# A minibinder on the strands and loops of a YHYH domain

The surface covered by this binder is made of short strands and the loops around them, on a YHYH domain-containing protein from Bacillales. It offers aromatic rings, exposed backbone and a few charged groups. The binder has 81 residues and meets it mainly through strands of its own. All structures and binding effects described here are predicted by computation, and none is an experimental measurement.

Target sequence: MPVPGNWWEQPRVHTHGFAVPSTIEENHQHLVNGFTKPVNGSSYDRHTHFYNGLTSFEREHYHRYYGETGPAIPLADGSHYHGVSGRVYYNYTSPLPIVFGGVVYSNVERPRHDHKYEGRTGSPLGFYPPNY

Starting binder: QSKHMRIGYDPKYENVYIFFGGFSMQLKRDPKLSKKIAVAAIEDEKGNFMIFEIPAPDKYTRKNVIKIFKELLKFFKKEFQ

The predicted pose of the binder on its target:
């Protein structure tokens, strides 16, 4: 009796973490760190991920970013990574929606600037709910 | 047809990601902001987006992260619904 083929065809929904230093602008830089949105893909199907988030906090501000990764690039161990590159949005200069839990957003105005970034993701994460 | 929560964790930067029901949260600690504050960003499928600065959890356990997500999602939904 043949083994059903679907046991190894389980959906491969996953994300990637990334932590990419930005260019230095206005004598500082940010870490573009976060996660991609999940995708059901494999190392060999050239899928991409959308992503968004906030940079690290530097000089009393953040930058918002979003983008789409490059295609999956397979590695010898059967895993993969993606390129990430782009330009963060200008620094935040207006109030964000109000936060709960007793925390106050910073809305200190800064001269407008942005940063570029280029790097790669880590390996796939969260194929299944991790036990963590 | 299965629906379940996707949780990603990057231990190097202590970043956590949750995706469930069309909502996502990224939760990260930023020591330059405060050792006692974590930053959470929540987004829906329409591109609505909120940032929260919350008390940092003692540990990034699945239970703690899910609790934070559910609580912040209440405020997110109140704002955009």
């Amino acid at each position: 009796m043949p083994v059903p083929g679907n046991w190894w065809e389980q959906p491969r929904v996953h994300t990637h973490g990334f932590a990419v230093p930005s260019t230095i602008e206005e004598n500082h830089q940010h870490l573009v760190n976060g996660f991609t949105k999940p995708v059901n893909g494999s190392s060999y199907d050239r899928h991409t991920h959308f992503y968004n988030g906030l940079t690290s906090f530097e000089r009393e501000h953040y930058h918002r970013y979003y983008g789409e990764t490059g295609p999956a690039i397979p590695l010898a161990d059967g895993s993969h990574y993606h390129g990430v590159s782009g330009r963060v949005y200008y620094n935040y200069t207006s109030p964000l929606p109000i936060v709960f839990g007793g925390v106050v957003y910073s809305n200190v105005e800064r001269p407008r600037h942005d940063h570029k970034y280029e790097g790669r993701t880590g390996s796939p994460l969260g194929f299944y709910p991790p036990n963590y | 047809q299965s629906k379940h929560m996707r949780i990603g964790y990057d231990p190097k930067y202590e970043n956590v990601y949750i995706f469930f029901g069309g909502f996502s949260m990224q939760l990260k600690r930023d020591p330059k902001l405060s050792k006692k504050i974590a930053v959470a960003a929540i987004e829906d499928e329409k591109g609505n987006f909120m940032i929260f600065e919350i008390p940092a959890p003692d540990k990034y356990t699945r239970k703690n992260v899910i609790k934070i997500f559910k609580e912040l999602l209440k405020f997110f939904k109140k704002e955009f619904q």

Each variant is made from the running best and compared with it. Substitutions always refer to the binder.

## Y60→H

Binder Y60 lies in a loop and only grazes target Y132. With histidine there, predicted affinity is lower. The variant cannot be placed reliably on the target, and so faint an original contact does little to explain the loss.

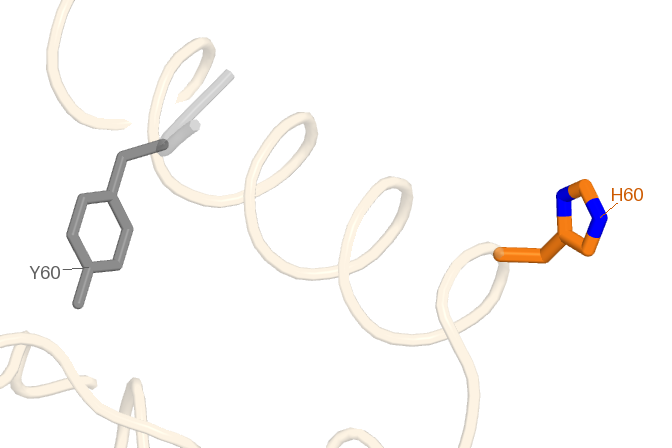
Y60→H is overlaid on the earlier pose with no target residue near enough to draw; close-ups show old side chains in gray, new ones in orange and target residues in blue. Here and below, any dashes link polar atoms that lie close in one sampled model; the text counts only contacts that most of the models share.

## Y9→F

In the first strand, binder Y9 rests against target Y132. Phenylalanine leaves predicted affinity about the same. The hydroxyl may be dispensable, although the variant's pose is too uncertain to show what the ring touches.

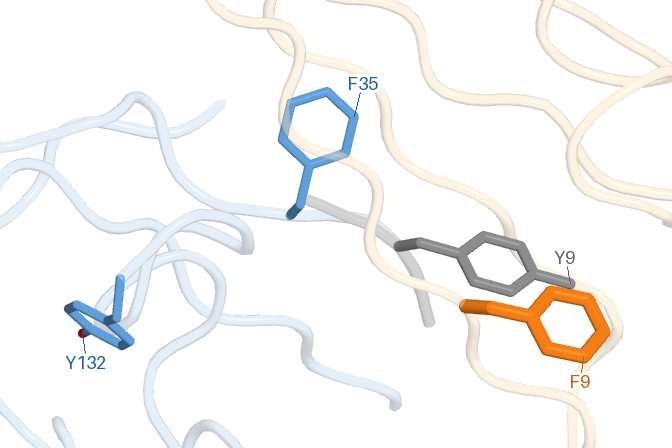
Y9→F is shown with target F35 and Y132.

## R6→K

Binder R6, also in the first strand, contacts target V13. Lysine makes little difference to predicted binding. It lies against target F127 and Y128 instead, suggesting that either long, positive side chain can find something to lean on here.

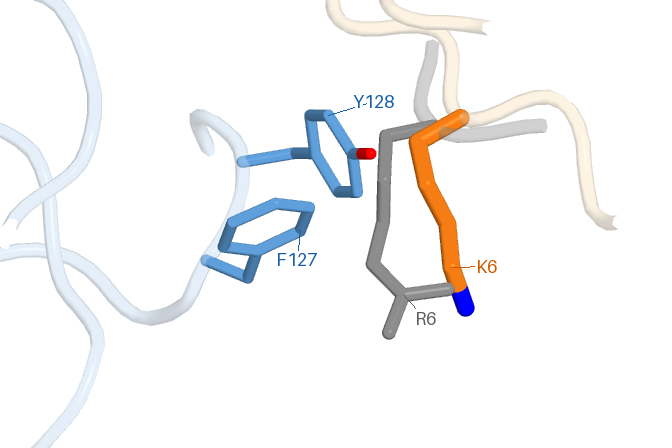
R6→K appears beside target F127 and Y128, with the old binder overlaid on the new pose.

## N15→I

Binder N15 sits in the second strand against target F35. Predicted affinity is essentially unchanged with isoleucine. The new side chain touches target N33, and binder I37 reaches target V103, but these contacts bring no evident net gain.

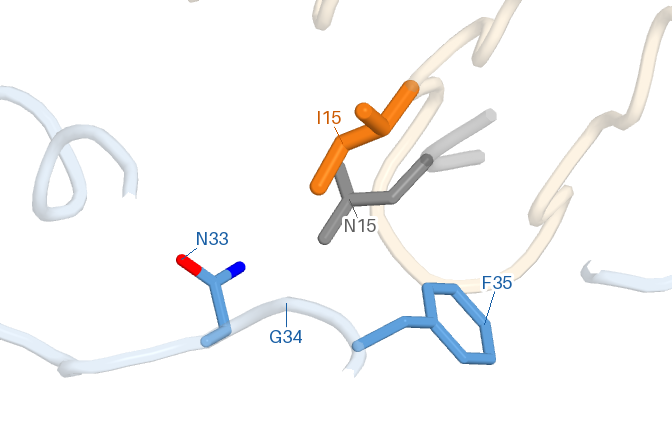
N15→I is shown with target N33, G34 and F35.

## D30→N

From a loop, binder D30 touches target F57 and hydrogen-bonds to its backbone. The neutral amide has no clear effect on predicted binding. N30 keeps the F57 contact and bonds to target Y62 instead, so one hydrogen bond may simply compensate for the other.

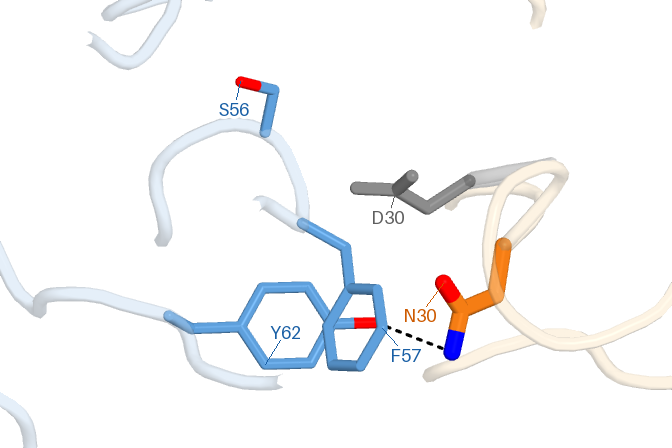
D30→N is shown with target S56, F57 and Y62.

## F19→Y + Q26→A + D30→L + E53→V

Binder F19 touches target P38, while Q26 and D30 contact target F35 and F57, respectively, and bond to their backbones. Binder E53 hydrogen-bonds to target Y62 and lies against Y105. Together, the substitutions are predicted to impair binding. No dependable pose emerges. Removing three hydrogen-bonding side chains is a plausible cause, but their effects cannot be separated.

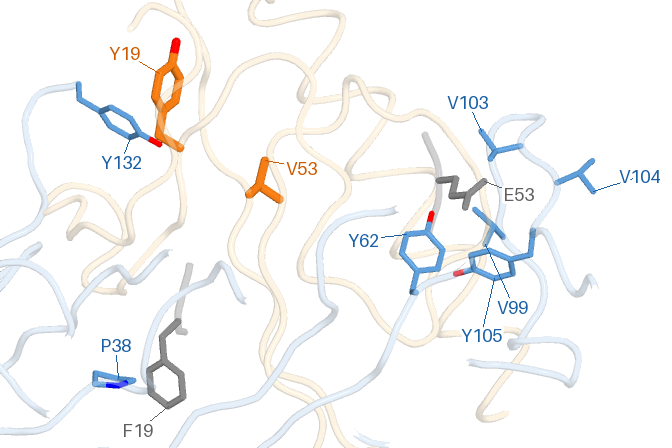
E53→V and F19→Y are overlaid on the earlier pose among target P38, Y62, V99, V103, V104, Y105 and Y132.

## Y60→E

Here glutamate replaces the binder loop tyrosine that brushes target Y132. Predicted affinity is lower, and the pose is uncertain. Since histidine also fares poorly, tyrosine may support the binder's own structure in a way the interface contacts do not reveal.

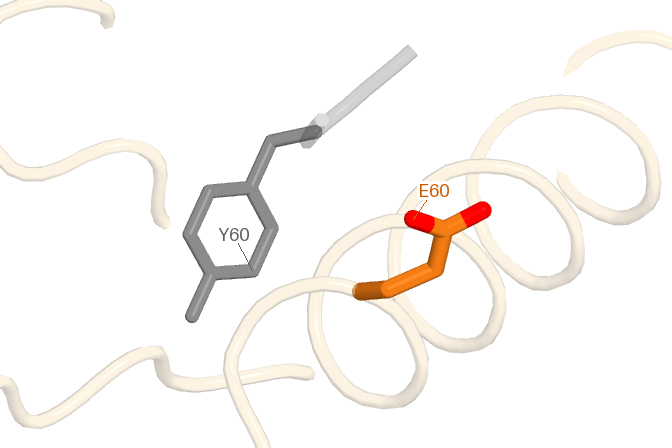
Y60→E is overlaid on the earlier pose, with no target residue close enough to draw.

## V39→N

Binder V39, in the fourth strand, sits against the ring of target Y62. Asparagine is predicted to impair binding. There is no trustworthy pose to inspect, but a polar amide probably suits this hydrophobic contact less well than valine.

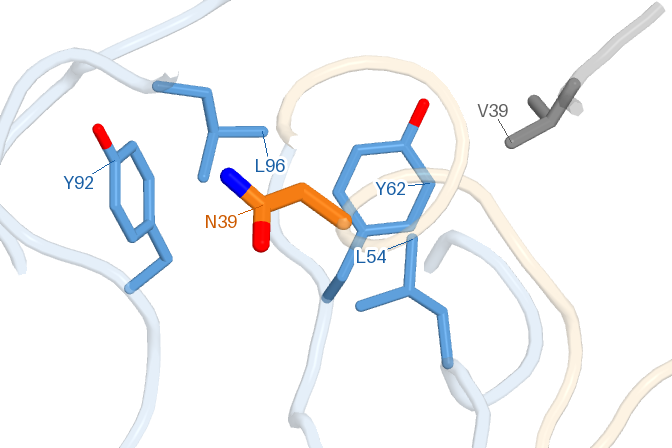
V39→N is overlaid on the earlier pose near target L54, Y62, Y92 and L96.

## Y17→N

Binder Y17 extends from the second strand to target T15 and F35. With asparagine, predicted affinity is much higher, and this variant becomes the running best.

The binder shifts on the target. N17 retains only the F35 contact, while binder F19 gains contacts with target F35 and T36, and binder S24 hydrogen-bonds to target N52. The bulky tyrosine may have kept its neighbors from settling against the surface.

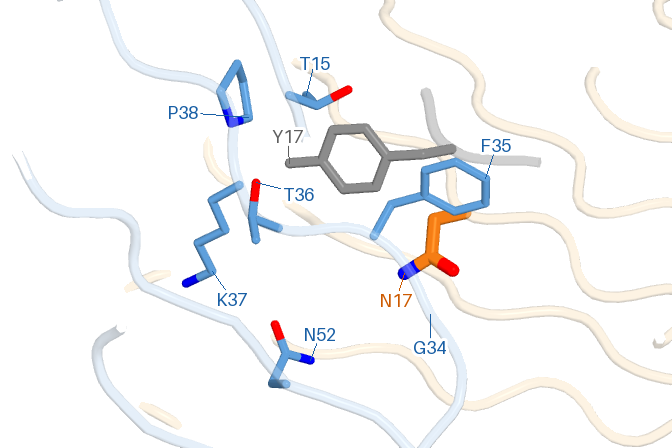
Y17→N is shown with target T15, G34, F35, T36, K37, P38 and N52.

## H4→Y + K28→R + F49→M + E53→D

Binder H4 has no steady target contact, and K28 bonds to the backbone of target L54. In the fifth strand, binder F49 touches target L54 and R64, and E53 bonds to target Y62. The combination is predicted to impair binding.

In a shifted pose, Y4 reaches target P11 and R28 adds a bond to the backbone of target T55. However, M49 loses L54, the shorter D53 loses Y62, and binder S24 no longer bonds to target N52. These losses may outweigh the gains, though no single substitution can be blamed.

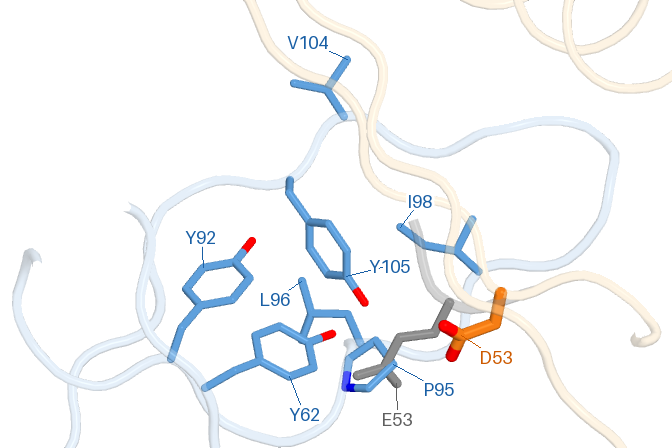
E53→D is shown with target Y62, Y92, P95, L96, I98, V104 and Y105.

## F52→R

Binder F52, in the fifth strand, makes no consistent contact with the target. Arginine is predicted to improve binding and joins N17 in the running best.

R52 only skims target L96 and I98. Elsewhere, binder E43 gains a hydrogen bond to target Y66, while the bonds from binder S24 to target N52 and from binder Q26 to target Y65 disappear. This exchange does not clearly account for the gain.

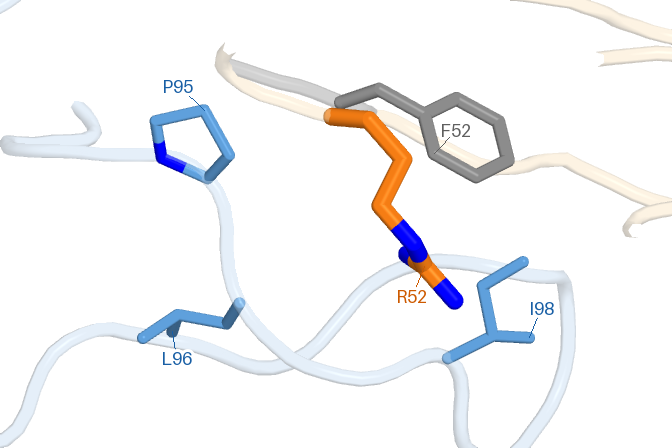
F52→R appears beside target P95, L96 and I98, with the old binder overlaid on the new pose.

## G8→F + N15→V + F20→H + L33→K

In the running best, binder G8 grazes target F35, and N15 lightly touches target N33, G34 and F35. Binder F20 has no steady contact, and L33 rests on target F57 from a loop. Predicted affinity is higher with the four substitutions, and all are carried forward.

The pose shifts, and F8 lies against target T15, F35, L125 and G126, where glycine had no side chain to offer. K33 forms a salt bridge with target E60. V15 remains marginal, and H20 has no regular partner. The bonds to target N52 and Y65 return, while those to the backbones of T55 and F57 are lost. The new ring and charge pair are plausible contributors, but neither is tested alone.

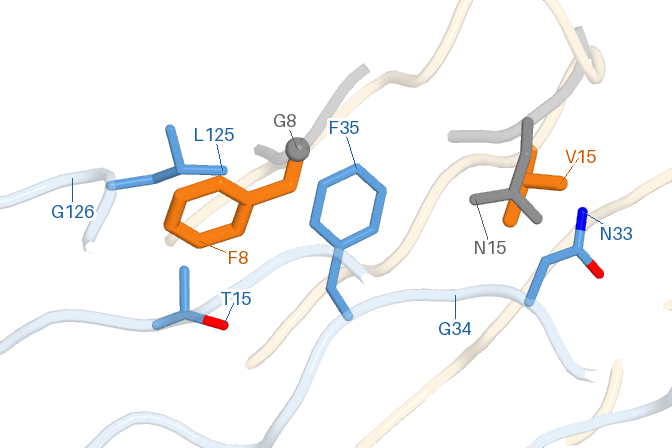
G8→F and N15→V are shown with target T15, N33, G34, F35, L125 and G126.

## P31→K

Binder P31 is a loop residue with no steady target partner. Lysine leaves predicted affinity roughly level, and the running best stands. K31 finds no partner either. New contacts from binder D10 and Y13 to target N33 may offset losses at binder K28 and I37.

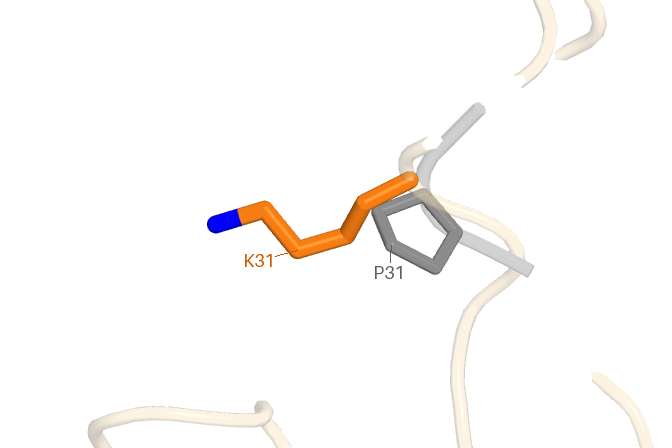
P31→K is shown alone, as no target residue is close enough to draw.

## F8→K + D30→N + R52→F + I54→V

Binder F8 contacts target T15, F35, L125 and G126. Binder D30 touches target F57 and Y105 and bonds to the latter, R52 now lies against target V99 and F100, and I54 brushes target V103. With all four replaced, predicted affinity is much lower.

The binder moves. K8 keeps only F35 and N30 only F57, while F52 and V54 have no steady contacts. Binder I37 also loses target V103 and Y105. The set removes the ring at position 8 and reverses the favorable F52→R, and the loss is probably shared among several changes.

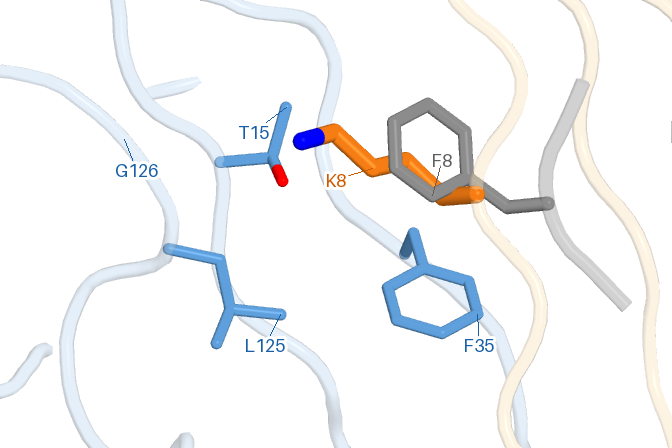
F8→K is shown with target T15, F35, L125 and G126.

## V15→E

Binder V15 makes only light contact with target N33, G34 and F35. Glutamate is predicted to impair binding, so valine stays.

E15 does hydrogen-bond to target N33 and the backbone of G34. Yet binder D30 loses its bond to target Y105, and binder I37 loses V103 and Y105. Asparagine and isoleucine were about equivalent here earlier, so the site may tolerate neutral side chains better than a charge that must shed water.

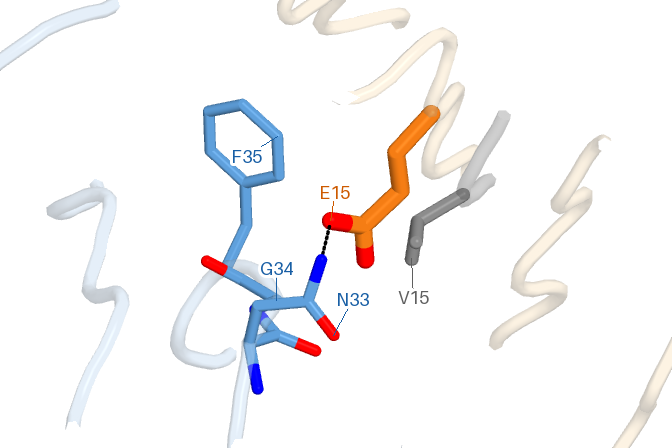
V15→E is shown with target N33, G34 and F35.

## V39→L

Binder V39 now nestles among target L54, F57 and Y62. Predicted affinity is lower with leucine.

L39 keeps L54 and Y62 but loses F57. Binder D30 also loses its bond to target Y105, and binder E53 its bonds to target Y62 and the Y105 backbone. Taken with the asparagine result, this suggests that the site needs valine's compact shape as well as its hydrophobicity.

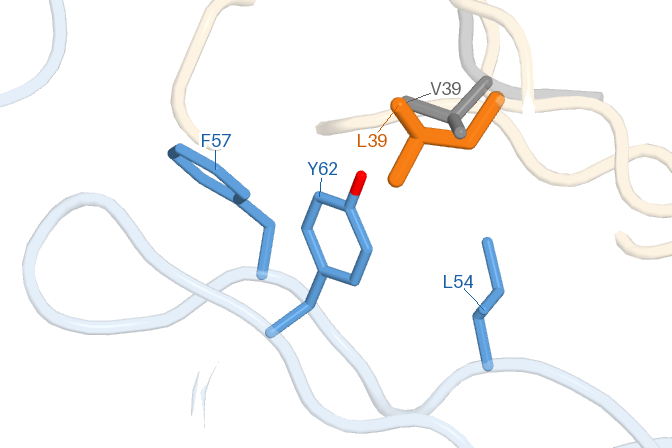
V39→L is shown with target L54, F57 and Y62.

## The resulting design

The best design overall carries G8→F + N15→V + Y17→N + F20→H + L33→K + F52→R. Its predicted affinity is much higher than that of the starting binder, and its interface is modelled with confidence.

Final binder: QSKHMRIFYDPKYEVVNIFHGGFSMQLKRDPKKSKKIAVAAIEDEKGNFMIREIPAPDKYTRKNVIKIFKELLKFFKKEFQ

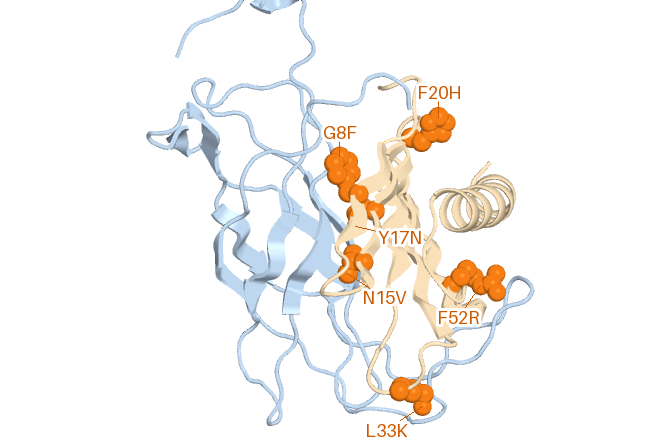
The final complex shows the target in pale blue, the binder in pale orange and the side chains that differ from the start as orange spheres.

## What the target wants

Around target F35, the predictions favor a side chain smaller than tyrosine at binder position 17, with asparagine giving the clearest single gain. They also favor a design with phenylalanines at 8 and 19, although neither ring is assessed in isolation.

In the center, they favor valine at binder position 39 against target L54, F57 and Y62, with hydrophobic I37 and I51 contacting the nearby loops. Polar side chains accompany this packing: binder Q26 and K28 bond to the backbone of target N33 and L54, D30 to Y105, and E53 to Y62 and Y105. Binder K32, K33 and E43 pair with target E58, E60 and R64, respectively, though the worth of each pair is untested. Arginine is preferred to phenylalanine at binder position 52, beside target V99 and F100.

The predictions argue against glutamate at binder position 15, asparagine or leucine at 39, and histidine or glutamate at 60. They also caution against adding local hydrogen bonds at the expense of contacts with target V103 and Y105.